# A nanobody against a LexA family protein from Mesorhizobium amorphae

The target, possibly one domain of the full protein: MTALTPKMAKCLKFIGAYALEHGYSPNLQEIAAHMGLAGRSSAIRIVDELQERGLVRRLPKFARNIEIIEQQGADFHLKRILDAVSVTGFIGLTDPIISEAQAYAGRAA

The starting nanobody (VHH): QVQLVETGGGLVQTGGSLRLSCKASGRGIFLYAIGWFRQAPGKERDFVAKIELLIGTITYADSVKGRFTISRDNASNMVYLLMNNLKPEDTAVYYCAAEPITLDGGVRAKDFAYWGQGTQVTVSS

The predicted pose of the binder on its target:
């Protein structure tokens, strides 16, 4: 797992600062403009990289559709897994609880 | 609305160490920088250190670089200030403070929207 690139960090900070100021996320055009990118396709690429790392999620069907995922520590992820297992005795590898824990582990190394 | 509670203040001898803790809570707390300020008697609140919770960027005042370490516990939203090699001029009320994340970041007291109650640190000769 690699650390955030400077470009990814700049984009994440912009999304966060924008959302805190306005109460909604920037659209892709605003991200591209802030980042000095030619267009929305380049902004989508950076946002997809952030999503792959579990730092944002894109909601379907909204122009302002980027939500920053609140970062939680290892004990949060461990507790979620243990709670789920204690209910049914197992948890599947495709469960969002597992995929979010895997994304955290890749960042925390 | 952000809530900040400091602990860990006290009396310590010159050359000693002390660790301050700040429990930061509130909706969207990870979109804030958490910092420490200090206010000596008769002086203004001075910036000590801050950490941006989203990315982890750390800033120190020049007067404490190399002696103080700010850190965070990702599991509990605790922010710590480890103060080593303490001097009498470090005597002050220490405040935990929060500012919303900004593109340029701030280190002035007026940039911080939320404040704790303060904890006294006294460094004896």
């Amino acid at each position: 797992m690699t650390a955030l690139t400077p470009k990814m960090a700049k984009c994440l900070k912009f999304i966060g600062a924008y959302a805190l100021e306005h109460g909604y996320s920037p659209n892709l055009q605003e991200i591209a403009a802030h980042m000095g990118l030619a267009g929305r396709s380049s902004a989508i690429r950076i946002v997809d990289e952030l999503q792959e790392r579990g730092l944002v999620r894109r909601l379907p069907k909204f122009a302002r559709n980027i939500e920053i995922i609140e970062q939680q520590g290892a004990d949060f992820h461990l507790k979620r897994i243990l709670d789920a297992v204690s209910v049914t005795g197992f948890i599947g590898l495709t469960d969002p609880i597992i995929s979010e824990a895997q994304a955290y582990a890749g960042r925390a190394a | 609305q952000v809530q900040l509670v400091e602990t860990g203040g006290g009396l310590v001898q010159t050359g000693g160490s002390l660790r301050l803790s700040c429990k930061a809570s509130g909706r969207g707390i990870f979109l804030y920088a958490i910092g420490w300020f200090r206010q000596a008697p008769g002086k203004e609140r001075d910036f000590v250190a801050k950490i941006e919770l989203l990315i982890g960027t750390i800033t120190y005042a020049d007067s404490v670089k190399g002696r103080f370490t700010i850190s965070r516990d990702n599991a509990s939203n605790m922010v710590y200030l480890l103060m080593n090699n303490l001097k009498p001029e470090d005597t002050a009320v220490y405040y935990c403070a929060a500012e919303p994340i900004t593109l340029d970041g701030g280190v002035r007291a007026k940039d911080f929207a939320y404040w704790g109650q303060g904890t006294q640190v006294t460094v004896s000769s």

Numbering is sequential along each chain, not by an antibody scheme. Every structure and effect described here is computed rather than measured.

The site combines a target helix with a nearby loop. Of the binder's three binding loops, CDR1 places Phe30 against target loop residues Ile68, Ile69 and Glu70, and Leu31 against Leu20 on the helix. In CDR2, Glu52 forms a salt bridge with target Lys13, while Leu54 and Ile55 cover target Ala9, Leu12 and Lys13. In CDR3, Ile101 meets target Lys13 and Ala17, and Leu103 meets target Phe14 and His34.

Each candidate is made from, and compared with, the incumbent: the best design so far.

## 1. F30H, T102S, G105P

These swaps in CDR1 and CDR3 seem inconsequential for predicted binding. His30 keeps target Glu70 but gives up Ile68 and Ile69, while Ser102 and Pro105 only graze the target helix. The contacts do not explain why the lost packing costs so little. The incumbent stays.

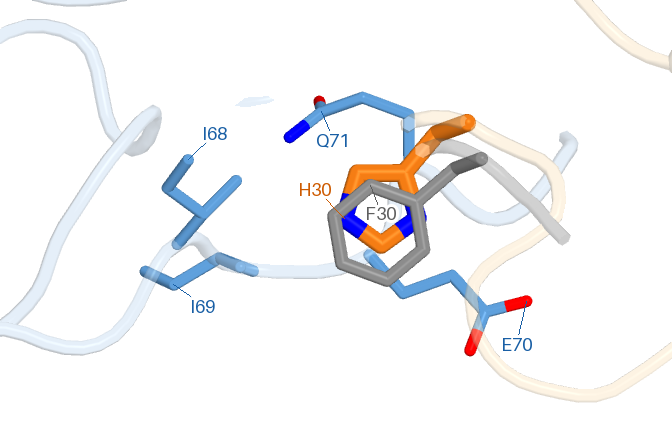
F30H, with the old side chain gray, the new one orange, and target Ile68, Ile69, Glu70 and Gln71 blue. The close-ups each come from a single predicted structure, whose polar contacts are dashed; the text counts only contacts that most of the models share.

## 2. G28S, A33I, T102N

With these CDR1 and CDR3 swaps in place, the target is predicted to be engaged better. Ser28 brushes target Leu20, Asn102 brushes target Lys13, and Ile33 has no steady partner. Binder Leu103 gains packing on target Lys13, which may help, though binder Asp73 approaches the like-charged target Asp75. No single swap can be credited, and all three carry forward.

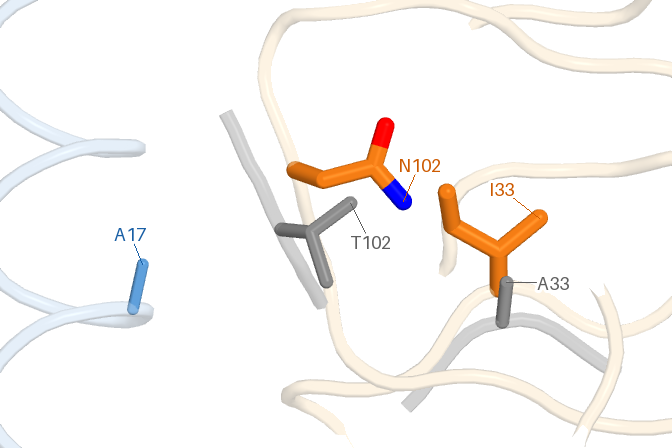
T102N and A33I, shown with target Ala17.

## 3. I33A, I55V

I33A in CDR1 and I55V in CDR2 bring predicted binding down. Neither residue at binder position 33 contacts the target steadily, and Val55 keeps target Ala9 and Lys13 while adding Leu12. The like-charged aspartates even separate, so the contacts leave the loss unexplained.

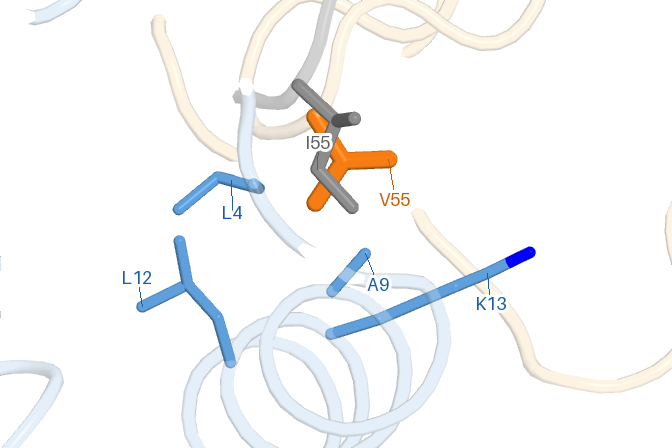
I55V beside target Leu4, Ala9, Leu12 and Lys13.

## 4. L31R, G56A, N102T

With a swap in each CDR, the modelled interaction loses much of its strength. No reliable pose emerges. Binder Leu31 lies against target Leu20 in the incumbent, and a charged arginine plausibly suits that hydrophobic contact poorly, though the other swaps may contribute.

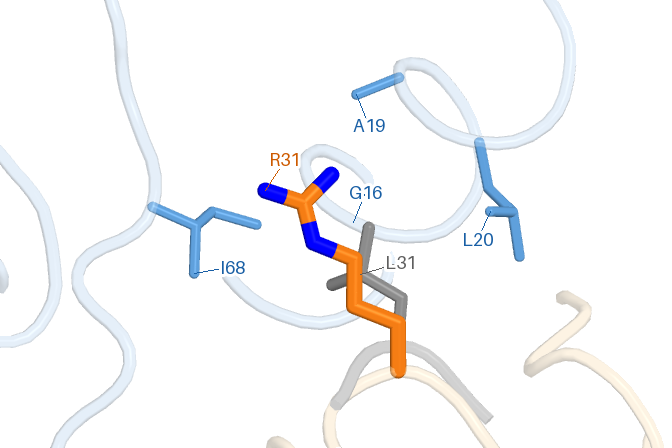
L31R beside target Gly16, Ala19, Leu20 and Ile68.

## 5. F30I, I55V

After these CDR1 and CDR2 swaps, the binder is expected to bind more loosely. Ile30 loses the phenyl ring's hold on target Ile68 and Glu70, and binder Tyr32 leaves target Leu20. A new backbone hydrogen bond from Asn102 to target Lys13 apparently cannot compensate. Isoleucine may lack the necessary reach, but I55V, shared with candidate 3, is also suspect.

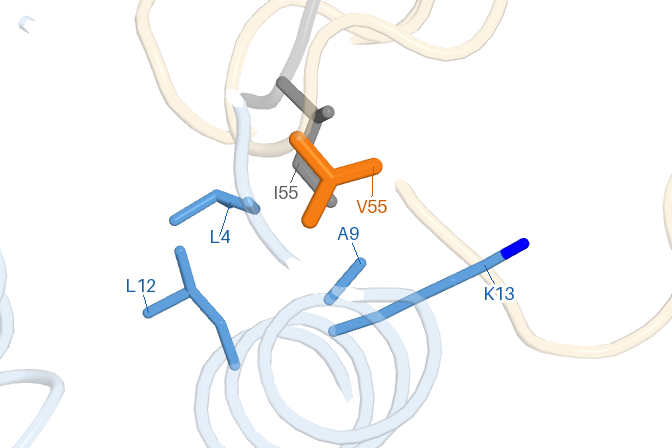
I55V among target Leu4, Ala9, Leu12 and Lys13.

## 6. L31F, Y32G

This CDR1 pair appears strongly unfavorable to predicted binding, and the complex cannot be placed with confidence. Both original residues rest on target Leu20. Phenylalanine may crowd that contact, while glycine removes a ring and may loosen the loop.

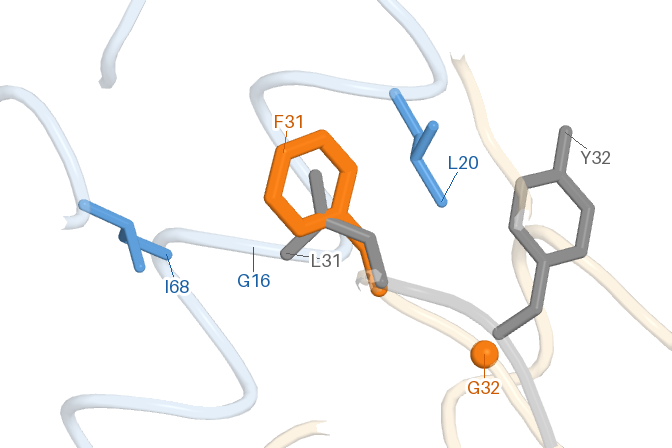
L31F and Y32G laid onto the incumbent's pose, with target Gly16, Leu20 and Ile68.

## 7. L54W, P100V, L103A

With these CDR2 and CDR3 swaps, the target is engaged worse in the prediction. Trp54 spreads beyond target Leu12 and Ile68 to Gly16, Leu55 and Gln71, and hydrogen-bonds to the backbone of target Ile69. Val100 settles against target Ala17 and Leu20.

However, Ala103 gives up target His34, Ile55 loses target Ala9 and Lys13, and Ile101 loses target Ala17. The new contacts may not repay the packing lost.

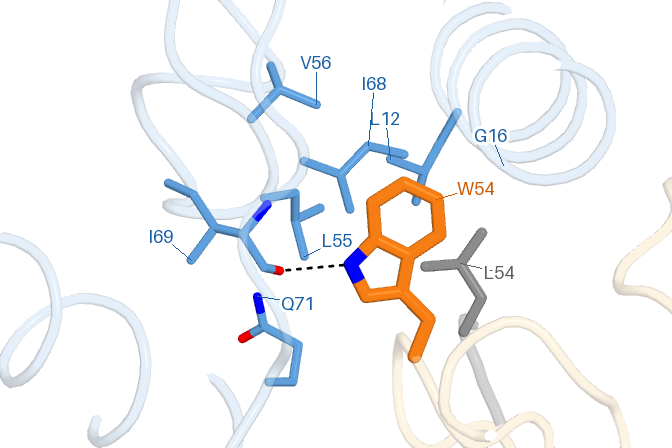
L54W with target residues including Leu12, Leu55, Ile68, Ile69 and Gln71.

## 8. E52D, I55T

These CDR2 swaps send predicted binding up. The shorter Asp52 keeps the salt bridge to target Lys13, while the smaller, more polar Thr55 leaves that lysine and only skims target Ala9.

The pose shifts. Binder Ser28 now makes backbone and side-chain hydrogen bonds to target Glu70, which Phe30 releases, and binder Arg27 takes over from Leu31 and Tyr32 on target Leu20. Shorter CDR2 side chains may be what lets CDR1 settle this way. Both swaps carry forward.

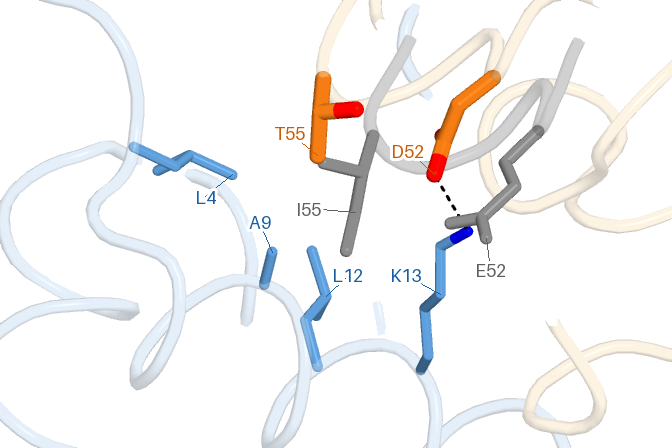
E52D and I55T beside target Leu4, Ala9, Leu12 and Lys13.

## 9. S28N, N102I, A109P

The interaction made by this CDR1 and CDR3 variant is predicted to weaken greatly, and its pose is uncertain. Asn28 may not reproduce serine's hydrogen bonds to target Glu70, and Ile102 puts a branched hydrophobe where asparagine meets target Lys13. Binder Ala109 has no steady target contact, but proline there could distort CDR3.

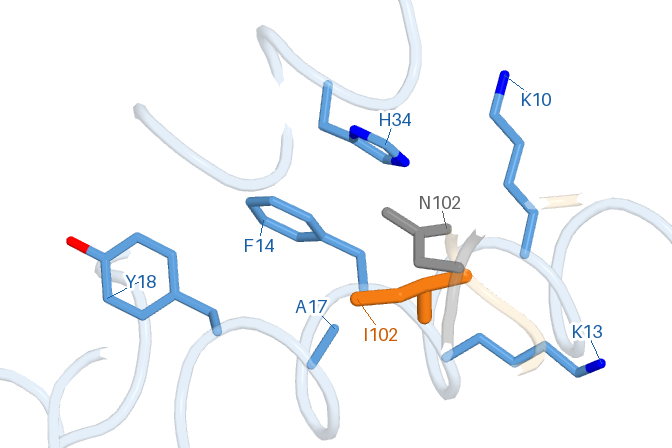
N102I laid onto the incumbent's pose, near target Lys10, Lys13, Phe14 and Ala17.

## 10. F30H, D52E

After these CDR1 and CDR2 swaps, much looser binding is expected. His30 trades target Ile68 and Gln71 for packing and a hydrogen bond with Glu70. Glu52 still pairs with target Lys13, but the pose shifts: Ser28 loses target Glu70, and Leu31 replaces Arg27 on target Leu20. The longer acid may undo the CDR1 arrangement.

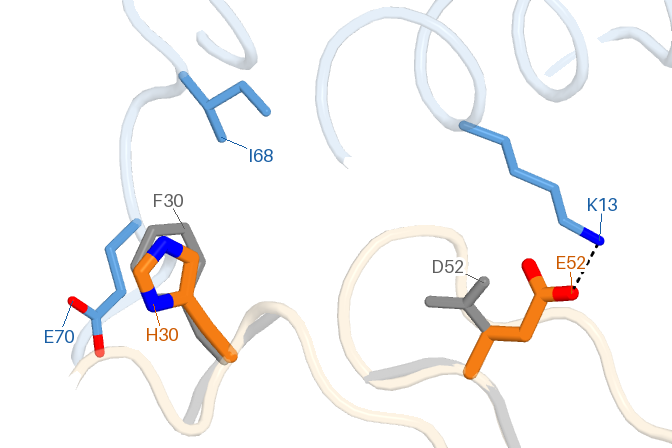
F30H and D52E with target Lys13, Ile68 and Glu70, the old binder laid onto the new pose.

## 11. D52E, N102G

It seems that D52E in CDR2 with N102G in CDR3 is highly unfavorable to predicted binding. Gly102 keeps only faint contact with target Lys13 and Ala17. The salt bridge survives, yet the pose shifts and binder Arg27 and Ser28 again lose their partners. This time CDR1 is unedited, which points toward D52E.

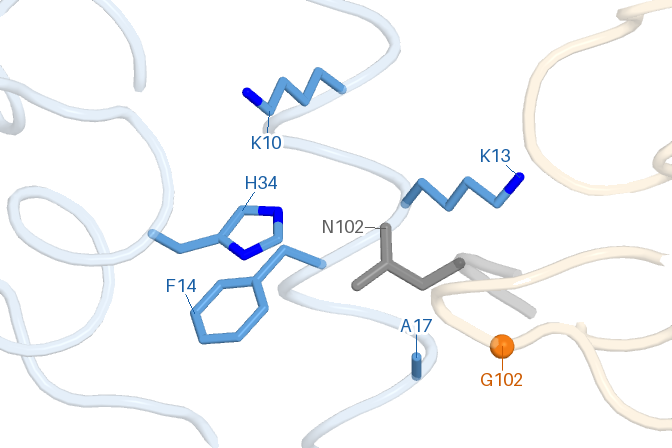
N102G beside target Lys10, Lys13, Phe14, Ala17 and His34.

## 12. D52Q, I101Q

With these glutamines in CDR2 and CDR3, modelled engagement is far worse, and no trustworthy pose remains. Gln52 lacks the charge that pairs with target Lys13, and Gln101 brings a polar amide to the packing against target Lys13 and Ala17. Either could be costly.

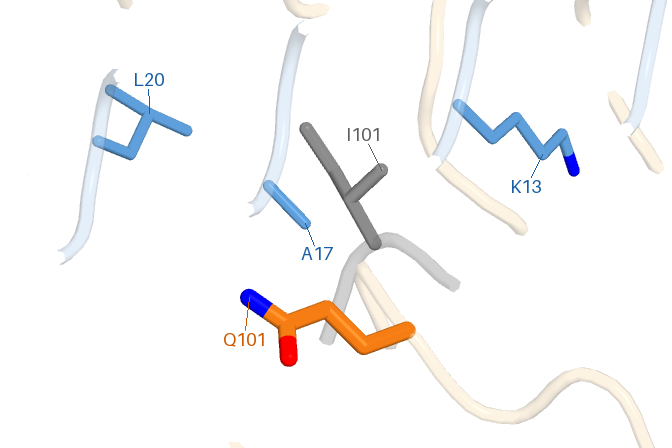
I101Q laid onto the incumbent's pose, with target Lys13, Ala17 and Leu20.

## 13. F30Y, Y32S, I101V

These CDR1 and CDR3 swaps send predicted binding sharply down, leaving the new contacts uncertain. Tyrosine's hydroxyl may fit poorly where Phe30 meets target Ile68 and Gln71, and Val101 offers less surface to the target helix. Binder Tyr32 only grazes target Leu20, but its ring might support the loop.

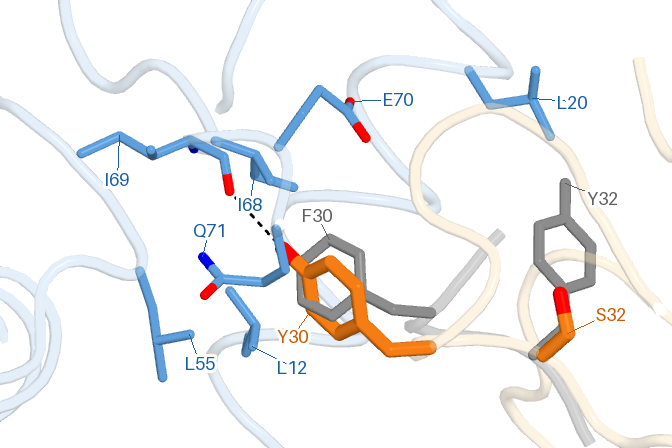
F30Y and Y32S with target residues including Leu20, Ile68, Glu70 and Gln71.

## 14. S28F, L54H, T55V

The computed interaction of this CDR1 and CDR2 variant loses a great deal of strength. Phe28 lies across target Gly16, Ala19, Leu20, Ile68 and Glu70, and binder Arg27 gains a salt bridge to that glutamate. However, Ser28's hydrogen bonds disappear, as does Leu31's backbone bond to target Lys13. His54 also loses that lysine, while Val55 stays marginal. Broader packing seems a poor substitute for those interactions.

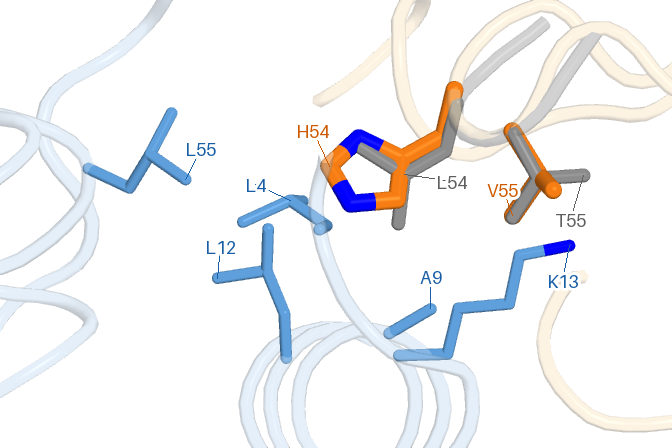
L54H and T55V beside target Leu4, Ala9, Leu12, Lys13 and Leu55.

## 15. L31F, I101L

After these CDR1 and CDR3 swaps, the binder is predicted to hold far more loosely, with no dependable pose. In the incumbent, Leu31 meets target Leu12 and Ile101 meets target Lys13 and Ala17. Both replacements remain hydrophobic, so shape probably matters. L31F also features in candidate 6, but is never tested alone.

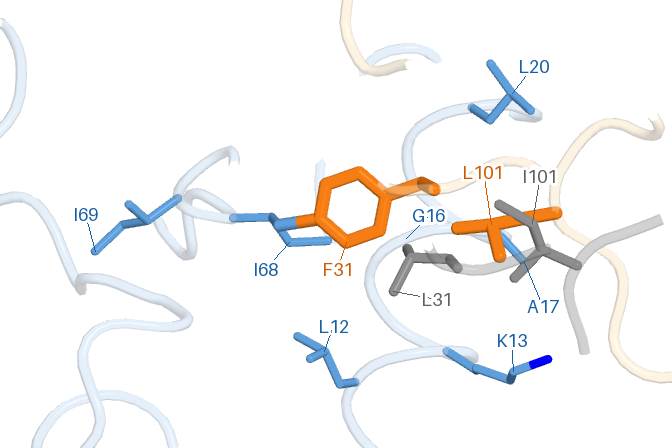
L31F and I101L with target residues including Leu12, Lys13, Ala17 and Leu20.

## 16. Y32W, L54D

This CDR1 and CDR2 pair looks very unfavorable to predicted binding. The binder adopts a different pose, with Trp32 on target Leu28 and Ile44. Asp54 forms a salt bridge with target Arg40 and hydrogen bonds with target Asn27, Leu28 and Gln29. A carboxylate probably suits the largely hydrophobic patch around binder Leu54 poorly.

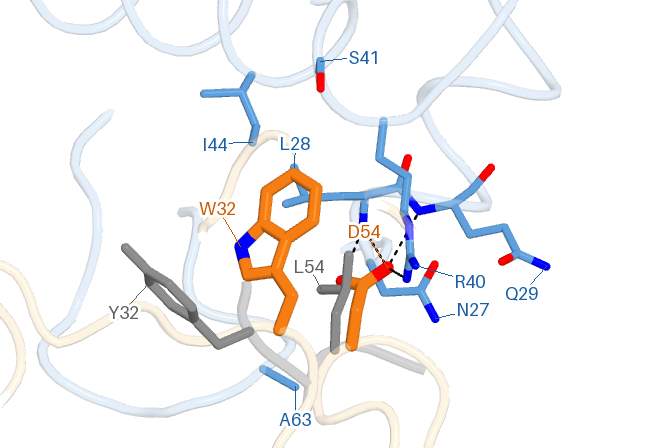
Y32W and L54D near target Asn27, Leu28, Arg40 and Ile44, the old binder laid onto the new pose.

## 17. I33S, N102W

With I33S in CDR1 and N102W in CDR3, predicted engagement is much worse, and the binder's placement is unresolved. Tryptophan may be too bulky where Asn102 rests on target Lys13. Ile33 only brushes that lysine, so any cost of serine may be indirect.

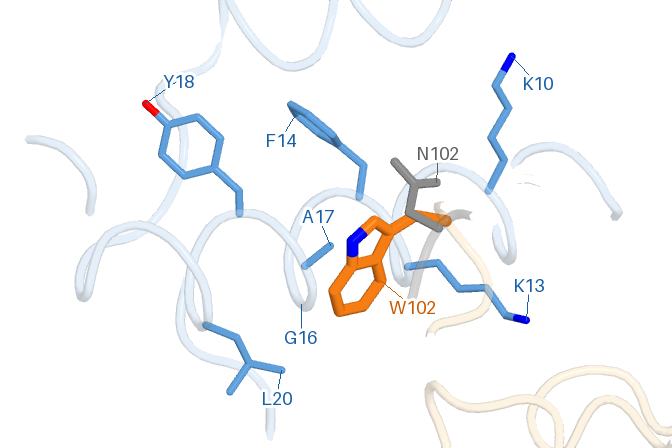
N102W laid onto the incumbent's pose, near target Lys13, Phe14, Ala17 and Tyr18.

## 18. I33A, D52E, N102G

These swaps, one per CDR, take predicted binding far down. Ala33 loses a light touch on target Lys13, while Gly102 gains a backbone hydrogen bond to it and Glu52 keeps the salt bridge. As in candidates 10 and 11, the pose shifts and binder Arg27 and Ser28 release target Leu20 and Glu70. D52E is the common swap and the likeliest cause.

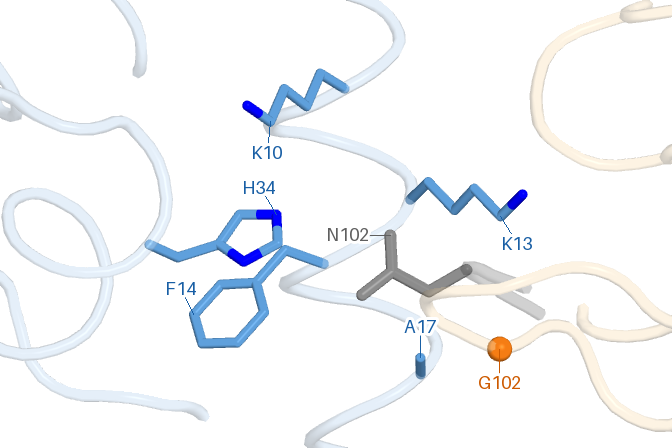
N102G with target Lys10, Lys13, Phe14, Ala17 and His34.

## What this target wants from a binder

The best design overall is candidate 8: QVQLVETGGGLVQTGGSLRLSCKASGRSIFLYIIGWFRQAPGKERDFVAKIDLLTGTITYADSVKGRFTISRDNASNMVYLLMNNLKPEDTAVYYCAAEPINLDGGVRAKDFAYWGQGTQVTVSS

It carries G28S, A33I, E52D, I55T and T102N. It is predicted to bind far better than the start, with moderate confidence in the modelled interface.

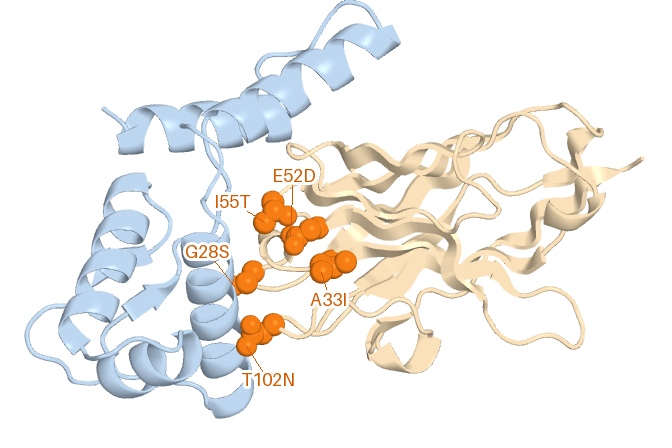
The final complex, with the target pale blue, the binder pale orange, and side chains that differ from the start as orange spheres.

The predictions favor a binder that surrounds target Lys13. A short acid, Asp52, supplies the salt bridge, with Thr55 as its neighbor in CDR2. Binder Leu54, Ile101 and Asn102 lie against the lysine, and Leu31 adds a backbone hydrogen bond. At the target loop, they favor the small, polar Ser28 bonding to target Glu70.

Around these polar contacts, they favor well-fitted packing: Phe30 on target Ile68 and Gln71, Leu31 on target Leu12, Leu54 on target Leu4, Ala9 and Leu12, Ile101 on target Ala17, and Arg27's long side chain on target Leu20.

They disfavor lengthening or neutralizing binder Asp52, enlarging positions 28 or 31, putting large hydrophobes at 102, and replacing Leu54 or Ile101. Because every candidate combines swaps, these preferences are inferences. Extra contacts deserve particular caution when they displace existing hydrogen bonds or packing along the target helix.